# Antibody Fv variants against a Prevotella DUF3592 domain-containing protein

The target, a DUF3592 domain-containing protein from Prevotella: MKIERKMISYCALLAYLTIPIYHMWKDNKISETPSVTLGVVDNLYYAHYLPYFSYTYKVNGKRFKGSEKRFGRFGLLKKGDTIIVNYDFKSPDISKPYIRK

The starting Fv (each chain is numbered sequentially; HC and LC mark heavy and light chain residues, and unmarked residues are the target's): VH: QVQLVQSGAEVKKPGASVKVSCKASGYTFLYSILNWVRQAPRQGLEWMGMIIPEVGITRYAQKFKDRVTMTRDTSTSTVYMELSSLRSEDTAVYYCARDALYSGYSRGLDYWGQGTLVTVSS VL: DIVMTQTPLSLSVTPGQPASISCRSSESLLYGDDYSFLYWYLHKPGQPPQLLIYLASDRFSGVPDRFSGSGSGTDFTLKISRVEAEDVGVYYCMQHDDGIYTFGGGTKVEIK

All structures and outcomes here are computed predictions, and none has been checked in the laboratory.

## HC Tyr31 to Asp and LC Tyr35 to Phe

Changing HC Tyr31 to Asp and LC Tyr35 to Phe gives a candidate that is predicted to bind better than the start. HC Tyr31, in CDR-H1, rests against Arg73, whereas the aspartate forms salt bridges with Arg73 and Arg100. In CDR-L1, either ring lies against Lys79 and Gly80. Charge pairing is a plausible reason for the gain, though neither change is tested alone. This candidate becomes the current lead.

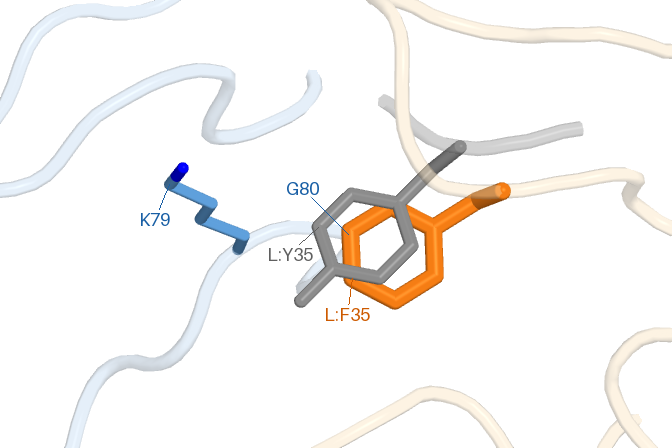
LC Tyr35 to Phe beside Lys79 and Gly80, with the old side chain gray, the new one orange and target residues blue. In every panel, a dashed line is a polar contact in that particular model; the text goes by what most predictions agree on, which may be fewer bonds.

## HC Tyr105 to Gly

HC Tyr105 to Gly, in CDR-H3, outperforms the current lead in silico and is carried forward. The tyrosine touches Lys78 and makes a backbone hydrogen bond to Asp81, while glycine only grazes Asp81. Lost contacts do not explain a gain; perhaps the loop settles more easily without the ring.

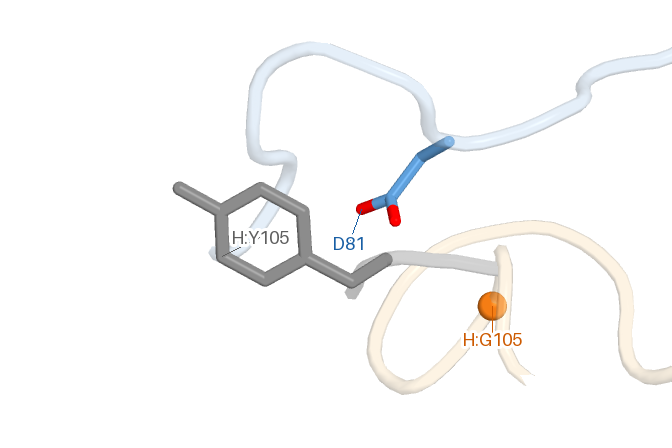
HC Tyr105 to Gly near Asp81, with the old binder laid onto the new pose.

## HC Gly104 to Arg and LC Gly99 to Leu

With HC Gly104 to Arg and LC Gly99 to Leu, the candidate is inferior to the current lead by the score. Both glycines hardly meet the target. The arginine reaches Lys78, and the CDR-L3 leucine covers Val36, Thr37 and Leu38, but HC Ile52 loses Leu38 and HC Arg59 loses its hydrogen bond to Thr37. Like charges or crowding along this strand may be responsible.

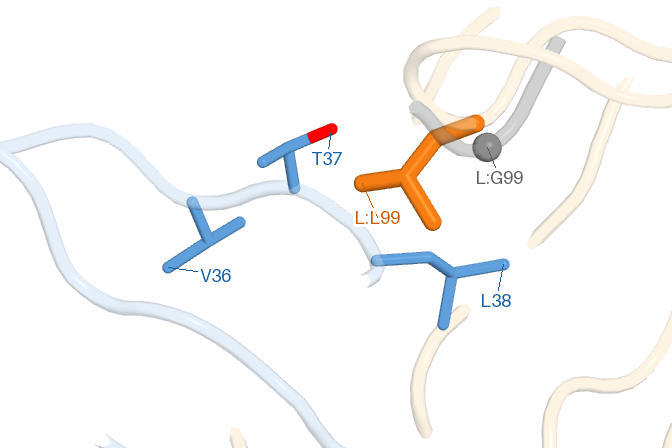
LC Gly99 to Leu with Val36, Thr37 and Leu38, the old binder overlaid on the new pose.

## HC Glu54 to Tyr and HC Tyr102 to Leu

The candidate combining HC Glu54 to Tyr and HC Tyr102 to Leu is predicted to bind far worse. In the current lead, HC Glu54 in CDR-H2 pairs with Arg100, and HC Tyr102 in CDR-H3 sits among Arg73, Phe74, Leu77 and Ile83 while hydrogen bonding to the Ile84 backbone. The variant cannot be placed reliably on the target, so its contacts are unknown.

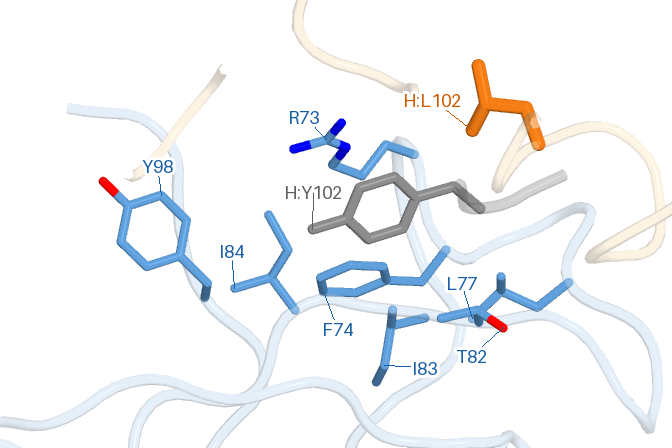
HC Tyr102 to Leu near Arg73, Phe74, Leu77 and Ile83, with the variant laid onto the earlier design's pose.

## HC Asp99 to Arg and HC Gly104 to Ser

HC Asp99 to Arg with HC Gly104 to Ser performs about as well as the current lead in silico and is not kept. The arginine hydrogen bonds to Thr82, where the aspartate has no stable contact, and serine skims Asp81 as glycine does. HC Tyr102 loses Leu77, which may offset the new bond.

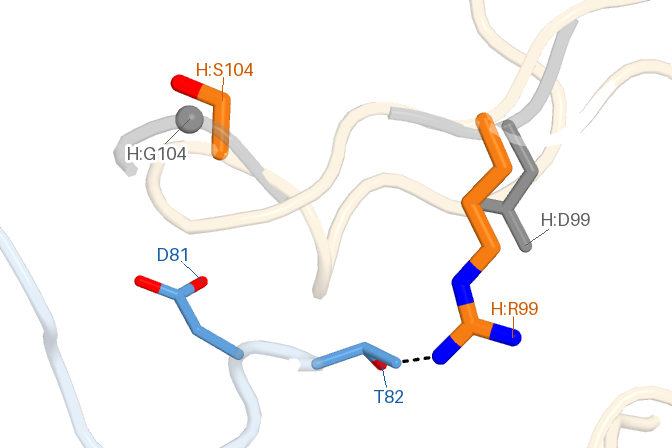
HC Asp99 to Arg and HC Gly104 to Ser, with Asp81 and Thr82.

## HC Ile52 to Leu and HC Leu101 to Tyr

Together, HC Ile52 to Leu and HC Leu101 to Tyr underperform the current lead in silico. HC Ile52 spans Leu38 and Ile84, but leucine keeps only Ile84. The new tyrosine meets Thr82 and Ile84, just as HC Leu101 does. HC Ile33 also loses Leu38, so poorer coverage of that hydrophobic side chain may be the cost.

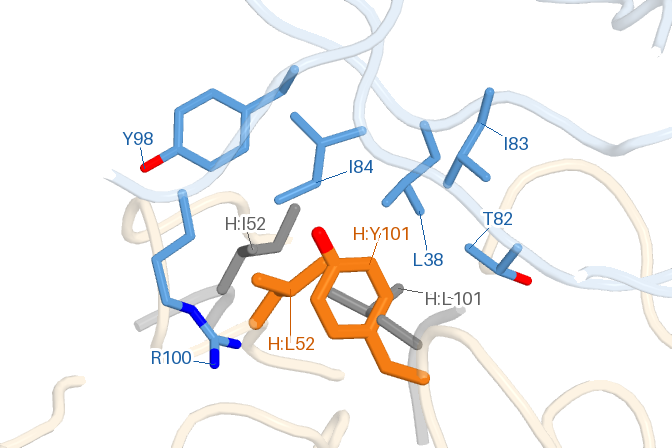
HC Ile52 to Leu and HC Leu101 to Tyr around Leu38, Thr82 and Ile84.

## HC Tyr102 to Thr and HC Ser106 to Val

Pairing HC Tyr102 to Thr with HC Ser106 to Val is far inferior to the current lead by the score. Threonine retains Leu77 and the backbone hydrogen bond with Thr82, but gives up Arg73, Phe74, Ile83 and the bond to Ile84. Valine presses on Gly80 and Asp81, which serine only brushes. Both the lost contacts and a nonpolar branch beside an acid could contribute.

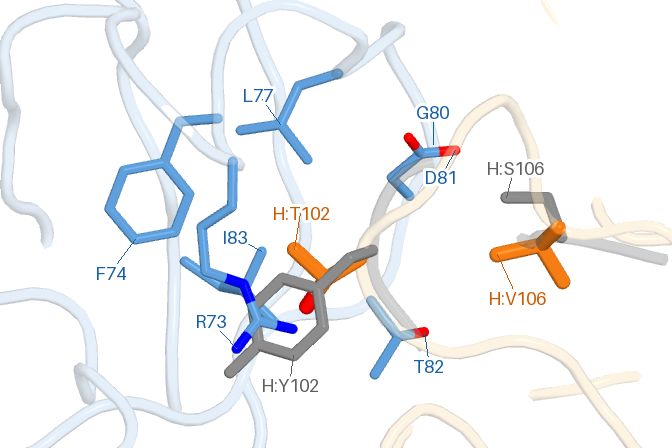
HC Tyr102 to Thr and HC Ser106 to Val, with Leu77, Gly80, Asp81 and Thr82.

## HC Tyr102 to Asp and LC Tyr31 to Ile

With HC Tyr102 to Asp and LC Tyr31 to Ile, the Fv is predicted to bind worse than the current lead. Aspartate keeps the backbone bond with Thr82 and trades the ring's contacts for a salt bridge to Arg73. In CDR-L1, isoleucine still touches Asp42 but loses the hydrogen bonds to Thr56 and the Val40 backbone. The new charge pair apparently does not cover these losses.

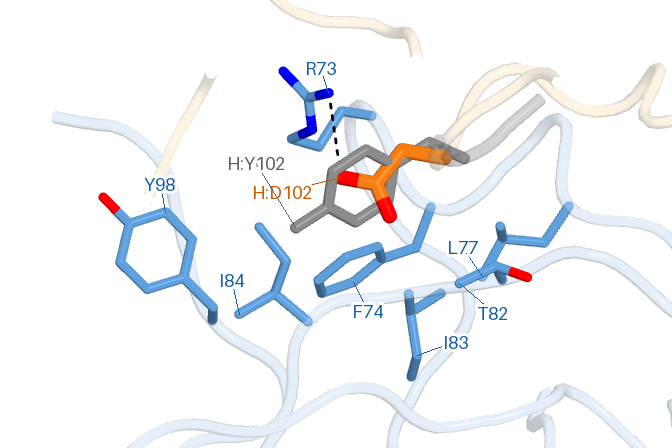
HC Tyr102 to Asp among Arg73, Phe74, Leu77 and Thr82.

## HC Tyr102 to Trp

On its own, HC Tyr102 to Trp is roughly level with the current lead by the score, and tyrosine stays. The indole keeps the same neighbors and also lies against Ile84 and Pro97, but lacks the hydrogen bond to the Ile84 backbone. The site seems to accept a larger ring without rewarding it.

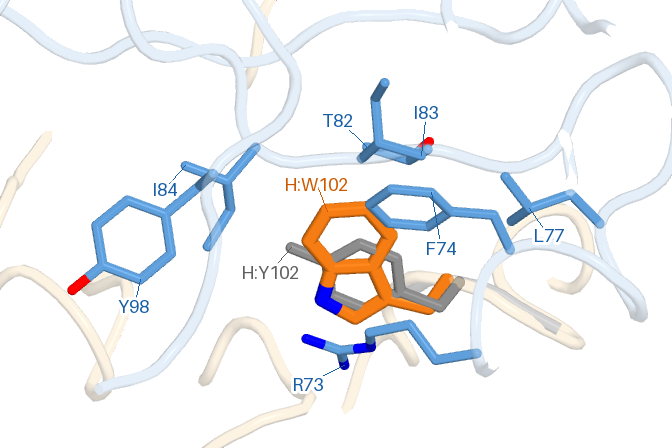
HC Tyr102 to Trp with Arg73, Phe74, Leu77, Ile83 and Ile84.

## HC Ile57 to Leu and LC Phe37 to Leu

HC Ile57 to Leu plus LC Phe37 to Leu is superior by the score and becomes the current lead. In CDR-H2, firm contact with Val36 turns into a light touch on Val36 and Thr37. In CDR-L1, leucine meets Val40 as the ring does. These contacts do not explain the gain, but neighbors may fit better: HC Leu101 adds Ile83, LC Phe35 adds Val40, and the HC Ser106 backbone bonds to Asp81.

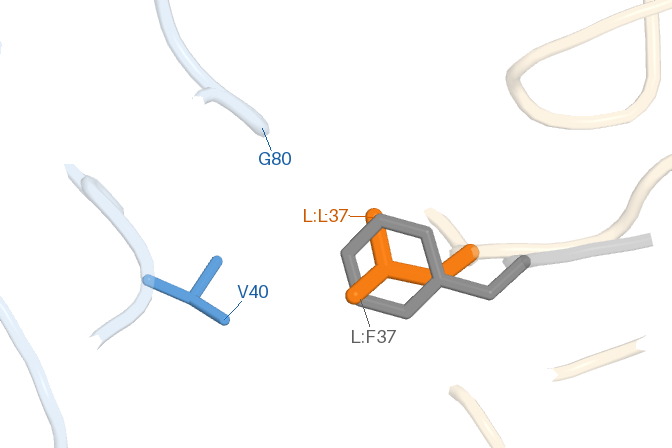
LC Phe37 to Leu beside Val40 and Gly80.

## HC Leu101 to Asn and HC Gly104 to Trp

In silico, HC Leu101 to Asn with HC Gly104 to Trp underperforms the current lead by a wide margin. Leucine lies across Thr82, Ile83 and Ile84, whereas the polar asparagine scarcely reaches Thr82. Tryptophan replaces glycine's backbone bond to Asp81 with glancing contacts on Arg73 and Asp81. Lost hydrophobic packing and added bulk in the loop are both possible causes.

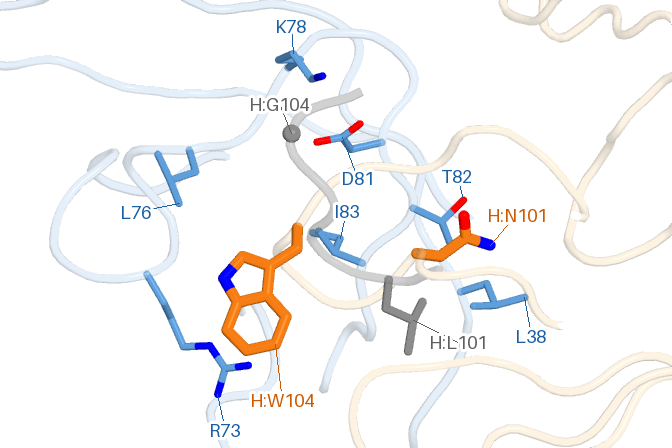
HC Leu101 to Asn and HC Gly104 to Trp, with Arg73, Asp81, Thr82 and Ile83.

## HC Tyr102 to Asn and HC Gly105 to Leu

The candidate with HC Tyr102 to Asn and HC Gly105 to Leu is predicted to bind about as well as the current lead, which stands. Asparagine keeps only the backbone bond with Thr82, and leucine loses glycine's backbone bond to Asp81. The contacts do not account for this tolerance, which cautions against calling the HC Tyr102 ring essential.

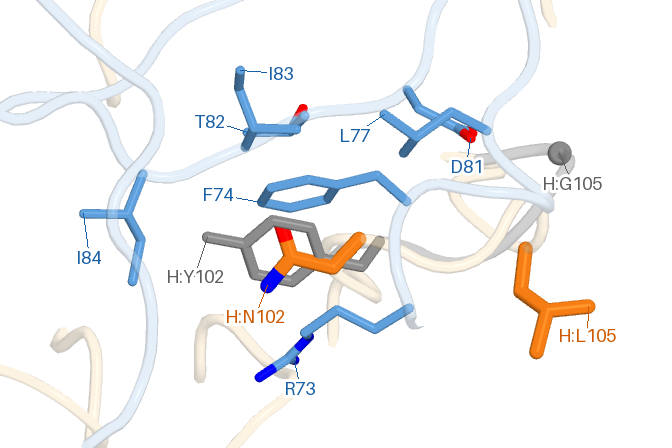
HC Tyr102 to Asn and HC Gly105 to Leu near Arg73, Phe74, Asp81 and Thr82.

## HC Gly104 to Ser

HC Gly104 to Ser alone roughly matches the current lead in silico and is not adopted. Glycine's backbone bond to Asp81 disappears and serine finds no lasting partner, suggesting that this bond matters little.

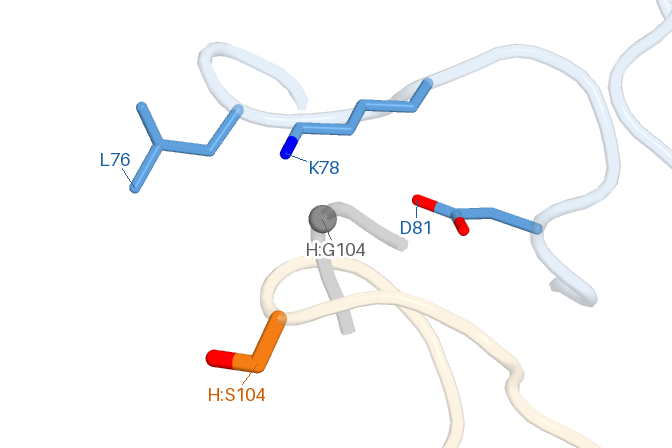
HC Gly104 to Ser with Leu76, Lys78 and Asp81.

## HC Glu54 to Phe and LC Gly99 to Tyr

By the score, HC Glu54 to Phe with LC Gly99 to Tyr is inferior to the current lead. Phenylalanine stays against Tyr98 and Arg100 but loses Ile84, the hydrogen bond to Tyr98 and the salt bridge to Arg100. Where glycine just grazes Leu38, tyrosine contacts Leu38, Val40 and Thr82 and hydrogen bonds to Thr82 and the Gly39 backbone. The lost acid may outweigh these gains, or the added bulk may disturb the fit.

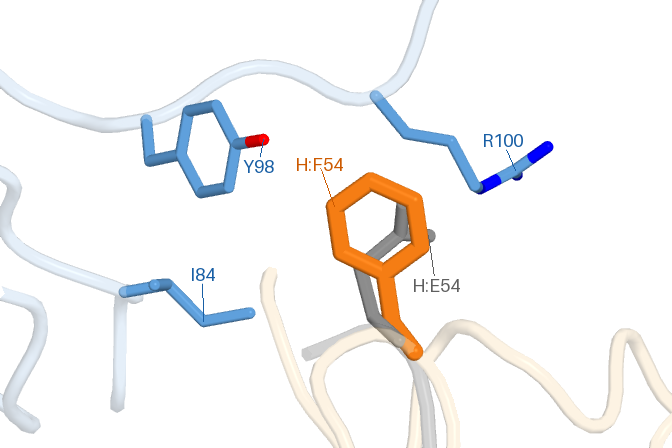
HC Glu54 to Phe beside Ile84, Tyr98 and Arg100.

## LC Tyr31 to Arg and LC Asp98 to Ser

LC Tyr31 to Arg and LC Asp98 to Ser leave predicted binding about unchanged, so the current lead stays. Arginine gives up the ring's contact with Val40 and sits near the like-charged Arg63. Serine loses the hydrogen bond to Thr37 and only skims Leu38 and Lys58. These changes look unfavorable, so the contacts leave the result unexplained.

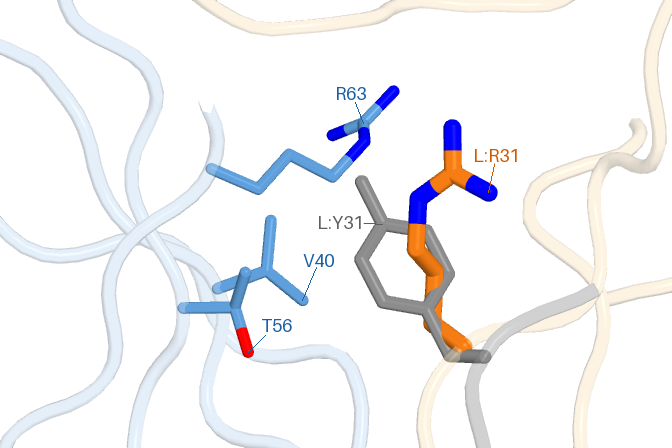
LC Tyr31 to Arg with Val40, Thr56 and Arg63.

## HC Ile52 to Val and HC Leu57 to Glu

Changing HC Ile52 to Val and HC Leu57 to Glu yields a candidate that underperforms the current lead in silico. The shorter valine holds Ile84 but loses Leu38, as leucine does at this position. Glutamate lies more closely against Val36 than HC Leu57, putting a charge beside a nonpolar side chain. Either could be costly.

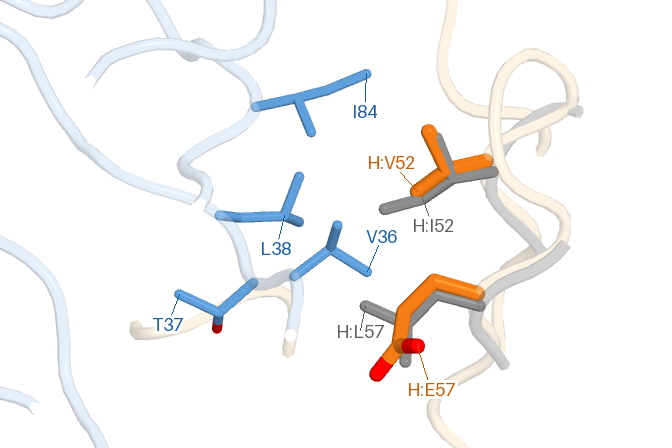
HC Ile52 to Val and HC Leu57 to Glu, with Val36, Thr37, Leu38 and Ile84.

## HC Gly105 to Tyr and LC Phe35 to Tyr

HC Gly105 to Tyr and LC Phe35 to Tyr restore two starting residues, and the candidate is predicted to bind worse than the current lead. HC Tyr105 loses glycine's backbone bond to Asp81. LC Tyr35 keeps the ring's contacts and adds hydrogen bonds to the Val41 and Gly80 backbones. The earlier isolated test of HC Tyr105 to Gly points to the HC tyrosine as the likelier liability.

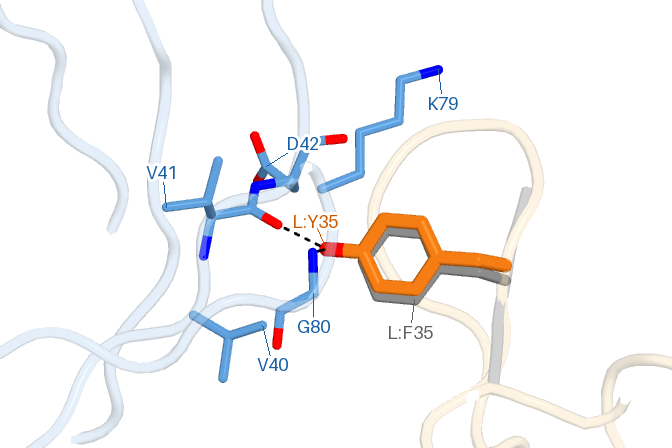
LC Phe35 to Tyr among Val40, Val41, Asp42, Lys79 and Gly80.

## HC Asp99 to Ala and LC His96 to Tyr

HC Asp99 to Ala with LC His96 to Tyr is comparable to the current lead by the score and is not kept. Neither HC Asp99 nor the alanine engages the target consistently. In CDR-L3, tyrosine rests on Val40 and Thr82, where histidine only brushes Thr82, but the extra contact brings no evident benefit.

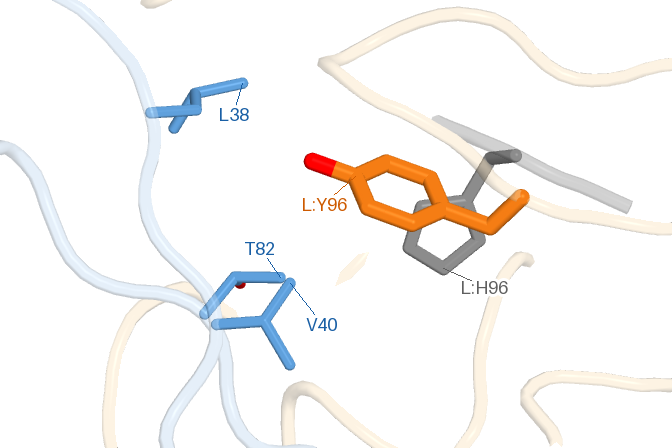
LC His96 to Tyr with Leu38, Val40 and Thr82.

## The final design

The best design overall carries HC Tyr31 to Asp, HC Ile57 to Leu, HC Tyr105 to Gly, LC Tyr35 to Phe and LC Phe37 to Leu. It is predicted to bind far better than the start, and its interface is modelled with confidence.

Its sequence: VH: QVQLVQSGAEVKKPGASVKVSCKASGYTFLDSILNWVRQAPRQGLEWMGMIIPEVGLTRYAQKFKDRVTMTRDTSTSTVYMELSSLRSEDTAVYYCARDALYSGGSRGLDYWGQGTLVTVSS VL: DIVMTQTPLSLSVTPGQPASISCRSSESLLYGDDFSLLYWYLHKPGQPPQLLIYLASDRFSGVPDRFSGSGSGTDFTLKISRVEAEDVGVYYCMQHDDGIYTFGGGTKVEIK

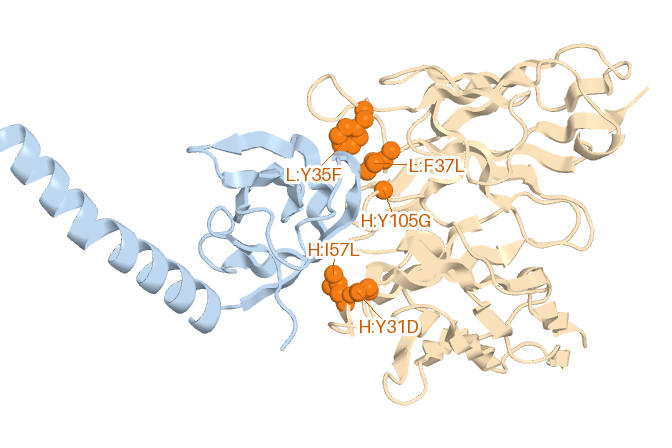
The whole final complex, with the target pale blue, the binder pale orange and side chains that differ from the start as orange spheres.

## What this target wants from a binder

The predictions favor acids facing Arg73 and Arg100, supplied by HC Asp31 and HC Glu54. They also favor aliphatic side chains over Val36, Leu38, Ile83 and Ile84, supplied by HC Ile33, HC Ile52, HC Val55 and HC Leu101.

In CDR-H3, HC Tyr102 pairs with the Thr82 backbone and fills the space by Phe74 and Leu77. Tryptophan serves about equally well there, as does asparagine alongside HC Leu105. The small HC Gly104, HC Gly105 and HC Ser106 offer their backbone to Asp81. On the light chain, LC Phe35 and LC Leu37 give Val40 nonpolar cover, while LC Asp34 and LC Asp97, neither of them varied, pair with Lys79 and Lys58.

The clearest thing to avoid is HC Tyr105. On the weaker evidence of paired changes, the predictions also disfavor an aromatic in place of HC Glu54, leucine or valine for HC Ile52, asparagine or tyrosine for HC Leu101, and leucine, threonine or aspartate for HC Tyr102. The same goes for bulky replacements of HC Gly104 or LC Gly99, even when they add contacts.